Side-chain substitutions in a minibinder against YoeB

A phenylalanine on a strand of YoeB, a putative bacterial mRNA interferase, offers a binder both an aromatic ring to pack against and a backbone open to hydrogen bonding. Nearby helices extend the site with a hydrophobic surface bordered by charged residues.

The target sequence is: MMYSLEFTSSAIEDLKWLKKTDQNAYKKVQKLLLELIEHPTTGTGKPELKKYNLSGLYSRRITQKHRLVYQINGETVNVLVLSAAGHYDDK

The starting design, a helical minibinder of 74 residues, is: SVVERLYREVQRNKRFGADERRFFRIISRVFRAWKRAAEEAESGSPEAAEESPLLFELLLEANAYYRAYLRANQ

This is the structural model for those sequences.
Amino acid sequence: MMYSLEFTSSAIEDLKWLKKTDQNAYKKVQKLLLELIEHPTTGTGKPELKKYNLSGLYSRRITQKHRLVYQINGETVNVLVLSAAGHYDDK
Amino acid sequence: SVVERLYREVQRNKRFGADERRFFRIISRVFRAWKRAAEEAESGSPEAAEESPLLFELLLEANAYYRAYLRANQ
Repeated sequence: MMYSLEFTSSAIEDLKWLKKTDQNAYKKVQKLLLELIEHPTTGTGKPELKKYNLSGLYSRRITQKHRLVYQINGETVNVLVLSAAGHYDDK
Repeated sequence: SVVERLYREVQRNKRFGADERRFFRIISRVFRAWKRAAEEAESGSPEAAEESPLLFELLLEANAYYRAYLRANQ
């Protein structure tokens, strides 16, 4: 099953920032996105359900400093990327 | 090329203020092109390896404009 991707404004800002400041993280996030559209809850980066009250909210490690946080909607077969820099919980 | 064609379509939609359905369609086309190029790059295609990052950038650009559109029209 293949998921489509959407990005919040915050996630886009994170990705633009990573492109300028952390090329390795920027490249890693693209590989993670390719994985998660096929397997949104499994794969590299230690996918983790973050919070029950934000149902379908998952996190994967990009690097030591950065996490990819995304929301899964199984009904619309869509992943919404919420954050790609830093730790989402700290924001 | 696919990159050039989609790039022009994204710029056209930004310039002429396409509606939400049109933005969704162009974003979907860019997404599918990026996915195909990324998969072909993993299979060793040097052309796809060059195209994939360009399509990812375009995907982000299209999404950024779409989000700004939604905020302006909420």

All structures and outcomes here are computational predictions, and none has been tested experimentally.

At the start, the binder's second helix sets Phe31, Trp34, Lys35 and Ala38 against a target patch that includes Leu33, Leu34 and Ile37. Its third helix surrounds target Phe7 with Leu59, Leu60 and Asn63, flanked by Phe56, Glu57 and Arg67. Substitutions are always in the binder, and each mutant is built on and compared with the baseline, the best design so far.

Pro53Ser is predicted to boost binding and becomes the baseline. The proline only grazes target Gln30, and the serine makes no lasting target contact. Because proline lacks the backbone NH used in helical hydrogen bonds, the gain may reflect a better-formed third helix.

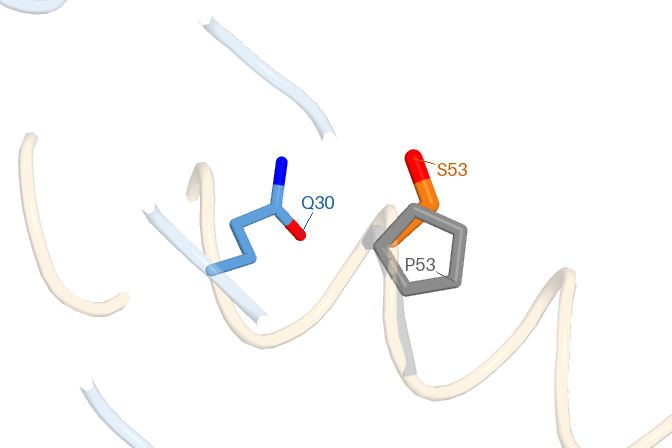
Pro53Ser beside target Gln30, with the old side chain in gray, the new one in orange and the target in blue. These views use one predicted model apiece and draw its polar contacts as dashes; some don't hold up in repeat predictions, and the text doesn't count them.

Val30Ile, in the second helix, is predicted to diminish binding and is not kept. Neither side chain is in regular contact with the target, so the interface does not explain the cost of the extra methyl group.

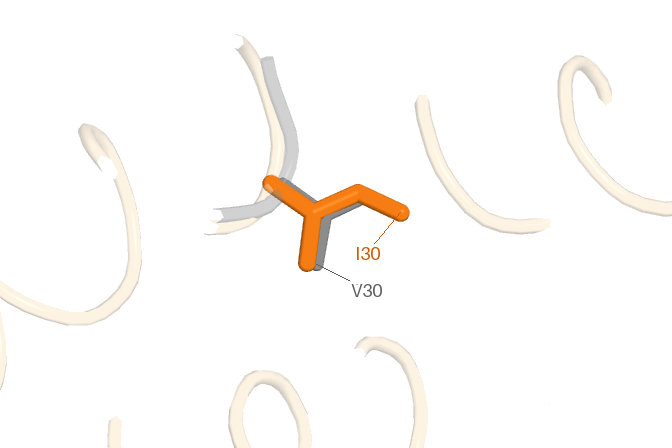
Val30Ile, with no target residue near enough to be drawn.

With Arg32Gln/Phe56Ser, predicted binding diminishes sharply, and the mutant cannot be placed reliably on the target. In the baseline, Arg32 stays off the interface, whereas Phe56 rests against target Tyr26, Gln30 and Leu33. Losing that ring is the likelier cause, although this pair alone cannot establish it.

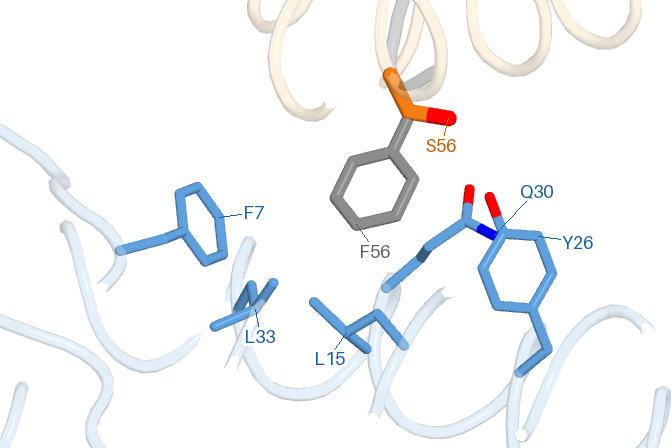
Phe56Ser laid onto the baseline pose, among target Phe7, Leu15, Tyr26, Gln30 and Leu33.

Glu39Lys/Asn63Tyr is predicted to diminish binding greatly. Lys39 removes a like-charge pairing with target Glu38, while Tyr63 lies against target Glu6 and Phe7 but lacks the asparagine's hydrogen bond to the Phe7 backbone. The salt bridges from binder Lys35 to target Glu38 and from binder Arg67 to target Glu6 also disappear, as does binder Leu59's packing on Phe7. Either substitution could be responsible.

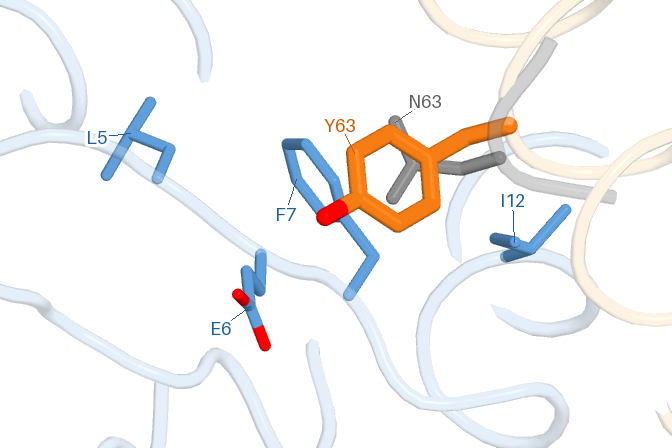
Asn63Tyr with target Leu5, Glu6, Phe7 and Ile12.

Lys35Tyr strongly diminishes predicted binding, leaving no dependable model of the complex. The lysine, on the second helix, lies along target Met2 and Ile37 and forms a salt bridge with target Glu38. A rigid, neutral ring probably cannot reproduce this combination of flexible hydrocarbon chain and charged tip.

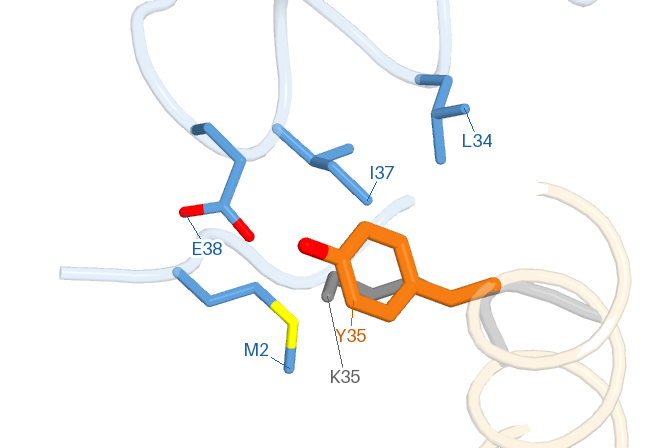
Lys35Tyr laid onto the baseline pose, near target Met2, Leu34, Ile37 and Glu38.

The Phe24Leu/Glu50Arg pair is predicted to boost binding, and both substitutions join Pro53Ser in the baseline. Phe24, in the second helix, only brushes target Glu6, and Leu24 has no persistent target contact. Neither residue at position 50, in the third helix, has one either. The contacts therefore do not explain the gain or show which substitution supplies it.

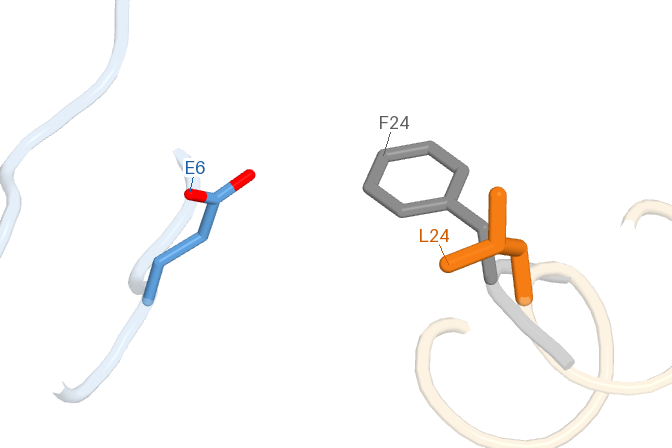
Phe24Leu beside target Glu6.

For Glu39Leu/Phe56Ser, binding is predicted to diminish steeply, and no clear binding mode emerges. Leu39 removes the negative charge near target Glu38, but Ser56 again gives up the ring that meets target Tyr26, Gln30 and Leu33. Any electrostatic relief appears too small to compensate.

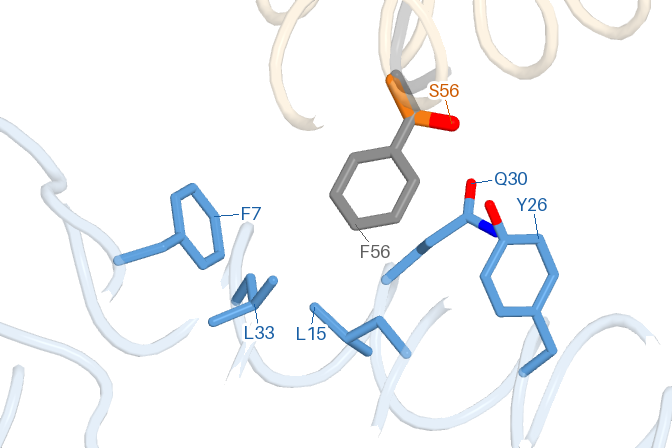
Phe56Ser superimposed on the baseline pose, with target Phe7, Leu15, Tyr26, Gln30 and Leu33.

Phe56Tyr/Ala64Gly greatly diminishes predicted binding and leaves the binder's placement uncertain. Tyrosine adds a hydroxyl to the ring lodged against target Tyr26, Gln30 and Leu33, while glycine removes the methyl group that touches target Ile12. Burying a polar group could be costly, as could loosening the third helix with glycine, and the effects cannot be separated.

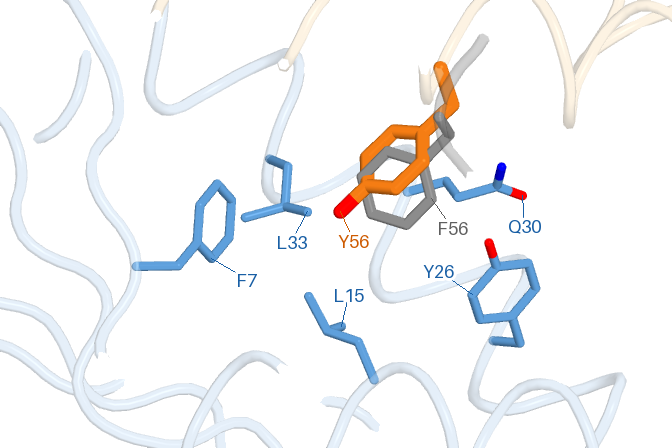
Phe56Tyr among target Phe7, Leu15, Tyr26, Gln30 and Leu33.

Glu57Arg/Arg67Met is predicted to diminish binding severely, with no well-defined complex. Baseline Glu57 forms a salt bridge with target Lys19 and a hydrogen bond with target Tyr26, while Arg67 pairs with target Glu6 and bonds to the Phe7 backbone. Arginine at 57 would bring a positive charge toward the lysine, and methionine can make neither polar interaction of Arg67, so both may contribute.

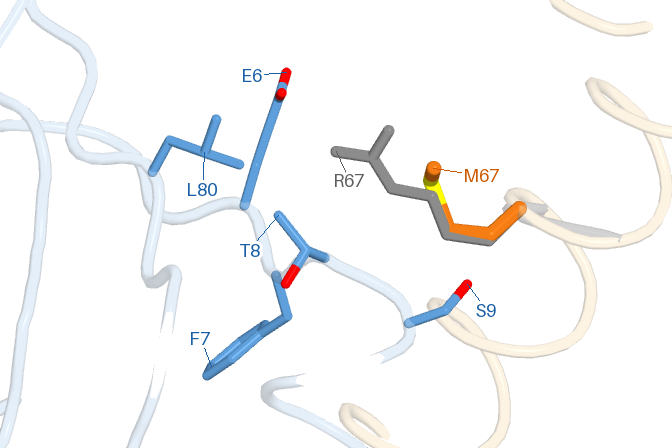
Arg67Met laid onto the baseline pose, near target Glu6, Phe7, Thr8, Ser9 and Leu80.

In the Leu60Val/Asn63Leu mutant, predicted binding is greatly diminished and the docking becomes unreliable. Both original residues contact target Phe7, and Leu60 also reaches target Leu15. The shorter, branched valine may leave a gap, while leucine at 63 removes a polar amide from beside the target strand.

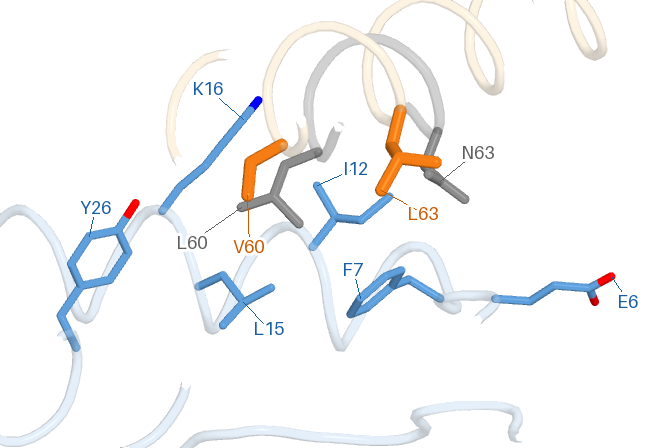
Leu60Val/Asn63Leu with target Glu6, Phe7, Ile12, Leu15, Lys16 and Tyr26.

Gln11Glu/Lys35Leu is predicted to diminish binding by a wide margin. Position 11, in the first helix, stays clear of the target. Leu35 exchanges the lysine's contacts with target Met2, Ile37 and Glu38 for packing on target Gln30 and Leu34. The binder shifts, and its Trp34 and Ala38 lose target Leu34. As with tyrosine at 35, the result suggests that the lysine helps hold the second helix in register.

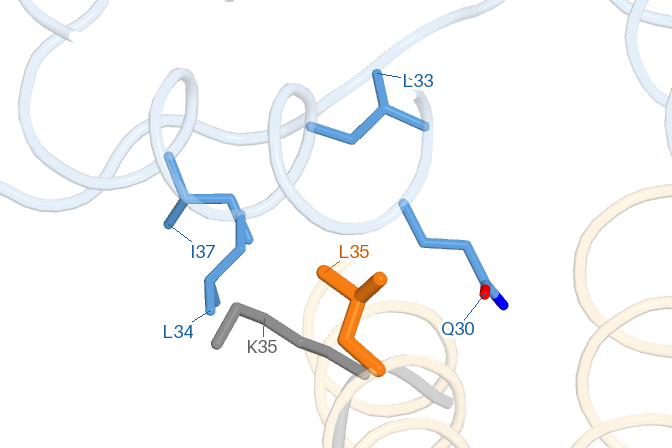
Lys35Leu, with the old binder laid onto the new pose, near target Gln30, Leu33, Leu34 and Ile37.

Phe56Ser alone sharply diminishes predicted binding, again without a credible bound arrangement. A small polar side chain presumably cannot cover target Tyr26, Gln30 and Leu33 as phenylalanine does. This substitution is enough to account for the losses in both earlier mutants that contain it.

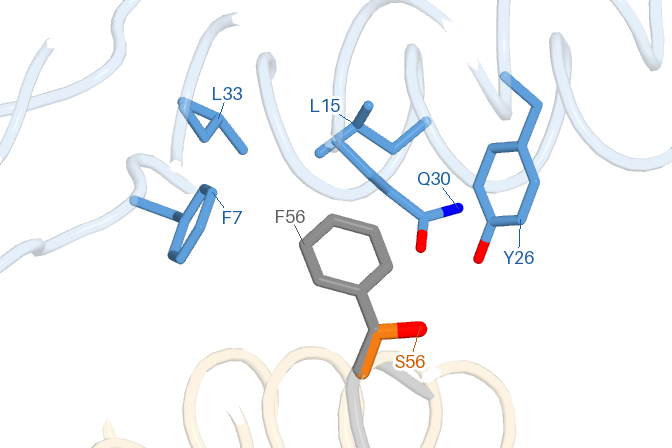
Phe56Ser placed in the baseline pose, among target Phe7, Leu15, Tyr26, Gln30 and Leu33.

With Ala38Met/Phe56Leu, binding is predicted to diminish greatly. Leu56 keeps the phenylalanine's partners, while Met38 reaches beyond target Leu34 to Gln30 and Lys31. The binder moves, separating its Phe31 from target Leu5 and its Lys35 from target Met2 and Ile37. The longer methionine may push the second helix aside, though leucine may also fill the space at 56 less well.

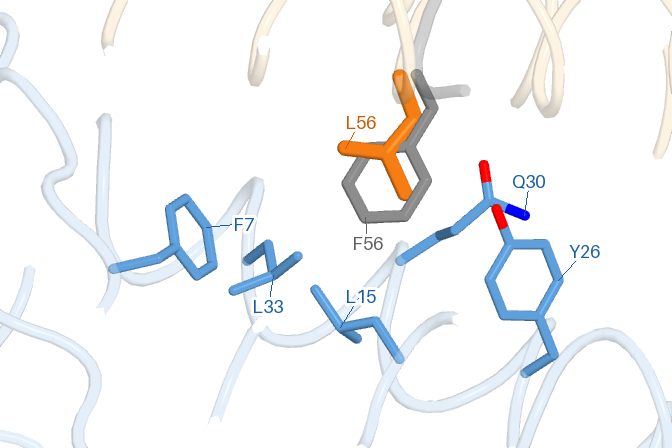
Phe56Leu with target Phe7, Leu15, Tyr26, Gln30 and Leu33.

Leu60Phe is predicted to diminish binding severely and yields no trustworthy placement. Leucine fits against target Phe7 and Leu15, where a larger, rigid ring probably lacks room. Hydrophobic character alone does not appear sufficient here.

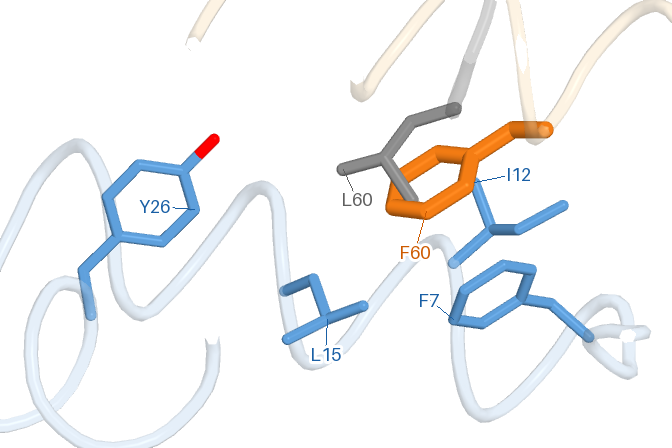
Leu60Phe among target Phe7, Ile12, Leu15 and Tyr26.

Phe31Gln, in the second helix, boosts predicted binding and is carried into the baseline. Phenylalanine lies against target Met2, Ser4, Leu5 and Ile37. Glutamine keeps the packing on Leu5 and Ile37 and adds hydrogen bonds to the backbone of target Tyr3 and Leu5. Binder Trp34 also gains contact with target Gln30 and Ile37, and binder Lys35 with target Leu34. The amide probably satisfies backbone groups that a ring can only cover, and may let the helix settle closer.

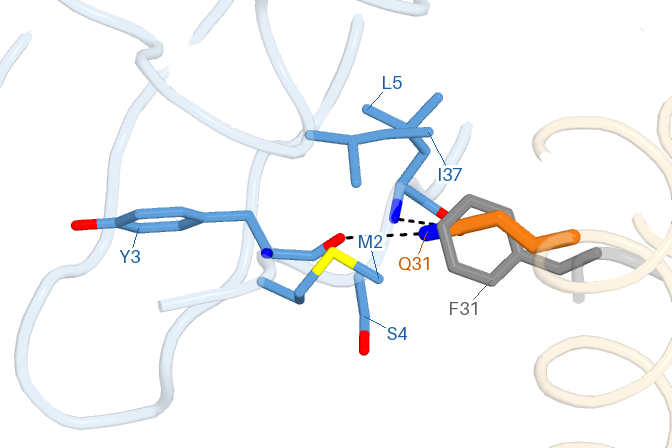
Phe31Gln with target Met2, Tyr3, Ser4, Leu5 and Ile37.

Trp34Ser/Arg67His is predicted to diminish binding strongly. The tryptophan spans target Gln30, Leu33, Leu34 and Ile37, whereas serine only skims Leu34. His67 keeps the hydrogen bond to the target Phe7 backbone but loses the salt bridge to Glu6. New contacts elsewhere, including hydrogen bonds from binder Ser52 to target Gln30, do not compensate. Loss of the broad indole surface is the likelier cause, although it is not tested alone.

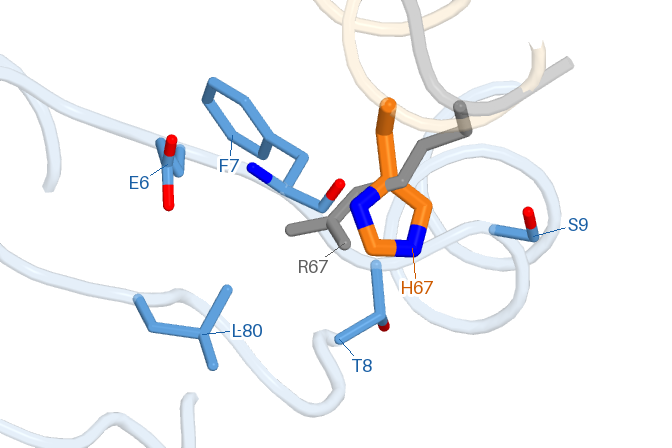
Arg67His near target Glu6, Phe7, Thr8, Ser9 and Leu80.

Arg67Gln leaves predicted binding essentially unchanged, so the baseline retains arginine. Glutamine gives up the salt bridge to target Glu6 but preserves the hydrogen bond to the Phe7 backbone and touches target Thr8. That salt bridge thus seems dispensable, which points further toward Trp34Ser as the source of the preceding loss.

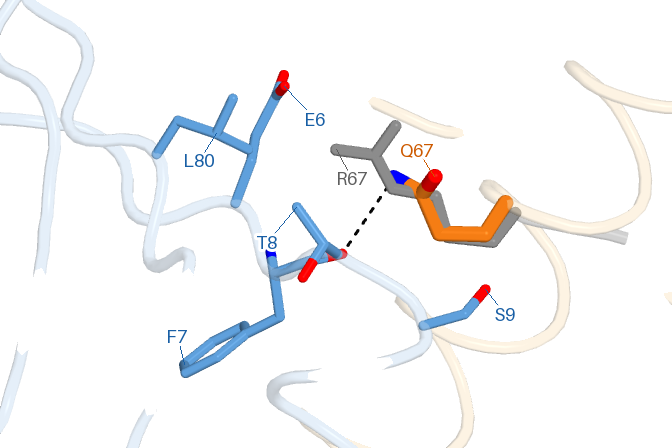
Arg67Gln near target Glu6, Phe7, Thr8, Ser9 and Leu80.

With Asn63Arg, predicted binding stays about level, and the substitution is not adopted. Arginine bonds to the backbone of target Leu5 instead of Phe7 and lies against target Glu6 and Phe7. Binder Arg67 loses its salt bridge to Glu6, while binder Arg32, Trp34 and Arg67 gain packing on target Met2, Leu5 and Thr8, respectively. The gains and losses appear to balance.

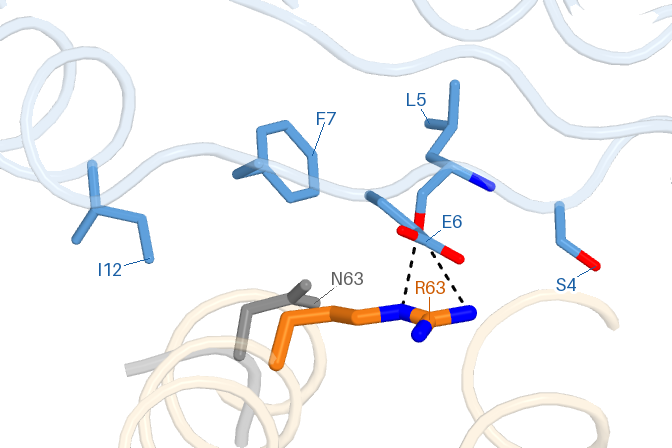
Asn63Arg with target Ser4, Leu5, Glu6, Phe7 and Ile12.

The best design overall is Phe24Leu/Phe31Gln/Glu50Arg/Pro53Ser. Together these substitutions are predicted to boost binding greatly over the start, and the interface is modelled with confidence.

Its sequence is: SVVERLYREVQRNKRFGADERRFLRIISRVQRAWKRAAEEAESGSPEAARESSLLFELLLEANAYYRAYLRANQ

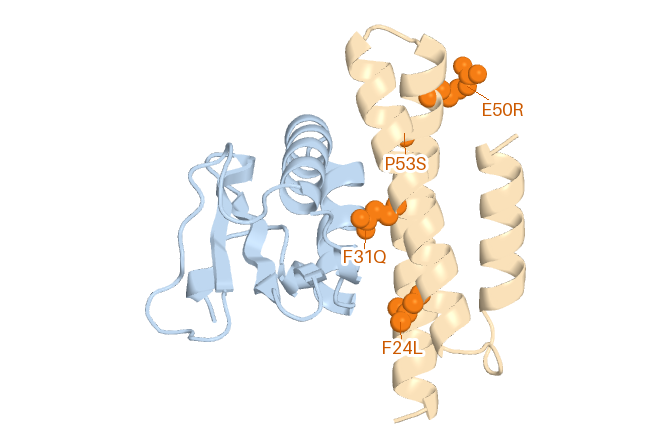
The final complex, with the target in pale blue, the binder in pale orange and the side chains that differ from the start as orange spheres.

The predictions favor a binder with a closely fitted hydrophobic center. Binder Phe56 covers target Tyr26, Gln30 and Leu33, and binder Leu60 fits against target Phe7 and Leu15, with single substitutions supporting both. Paired substitutions also suggest a broad aromatic residue at 34 and a small one at 38, both facing target Leu34.

Around this center, the favored side chains bond to the target's strand backbone or complement its charges. Glutamine is preferred to phenylalanine at binder position 31. Asparagine or arginine serves at 63, and arginine or glutamine at 67, each keeping a backbone hydrogen bond. Binder Lys35 suits target Glu38, and binder Glu57 probably suits target Lys19 and Tyr26. Away from the main contacts, serine is favored over proline at 53, and Leu24 and Arg50 are favored as a pair.

The predictions argue against a small polar residue at 56, a bulky ring at 60 and a neutral replacement for Lys35. Less directly, they also disfavor shrinking Trp34, enlarging Ala38 or reversing the charge at 57.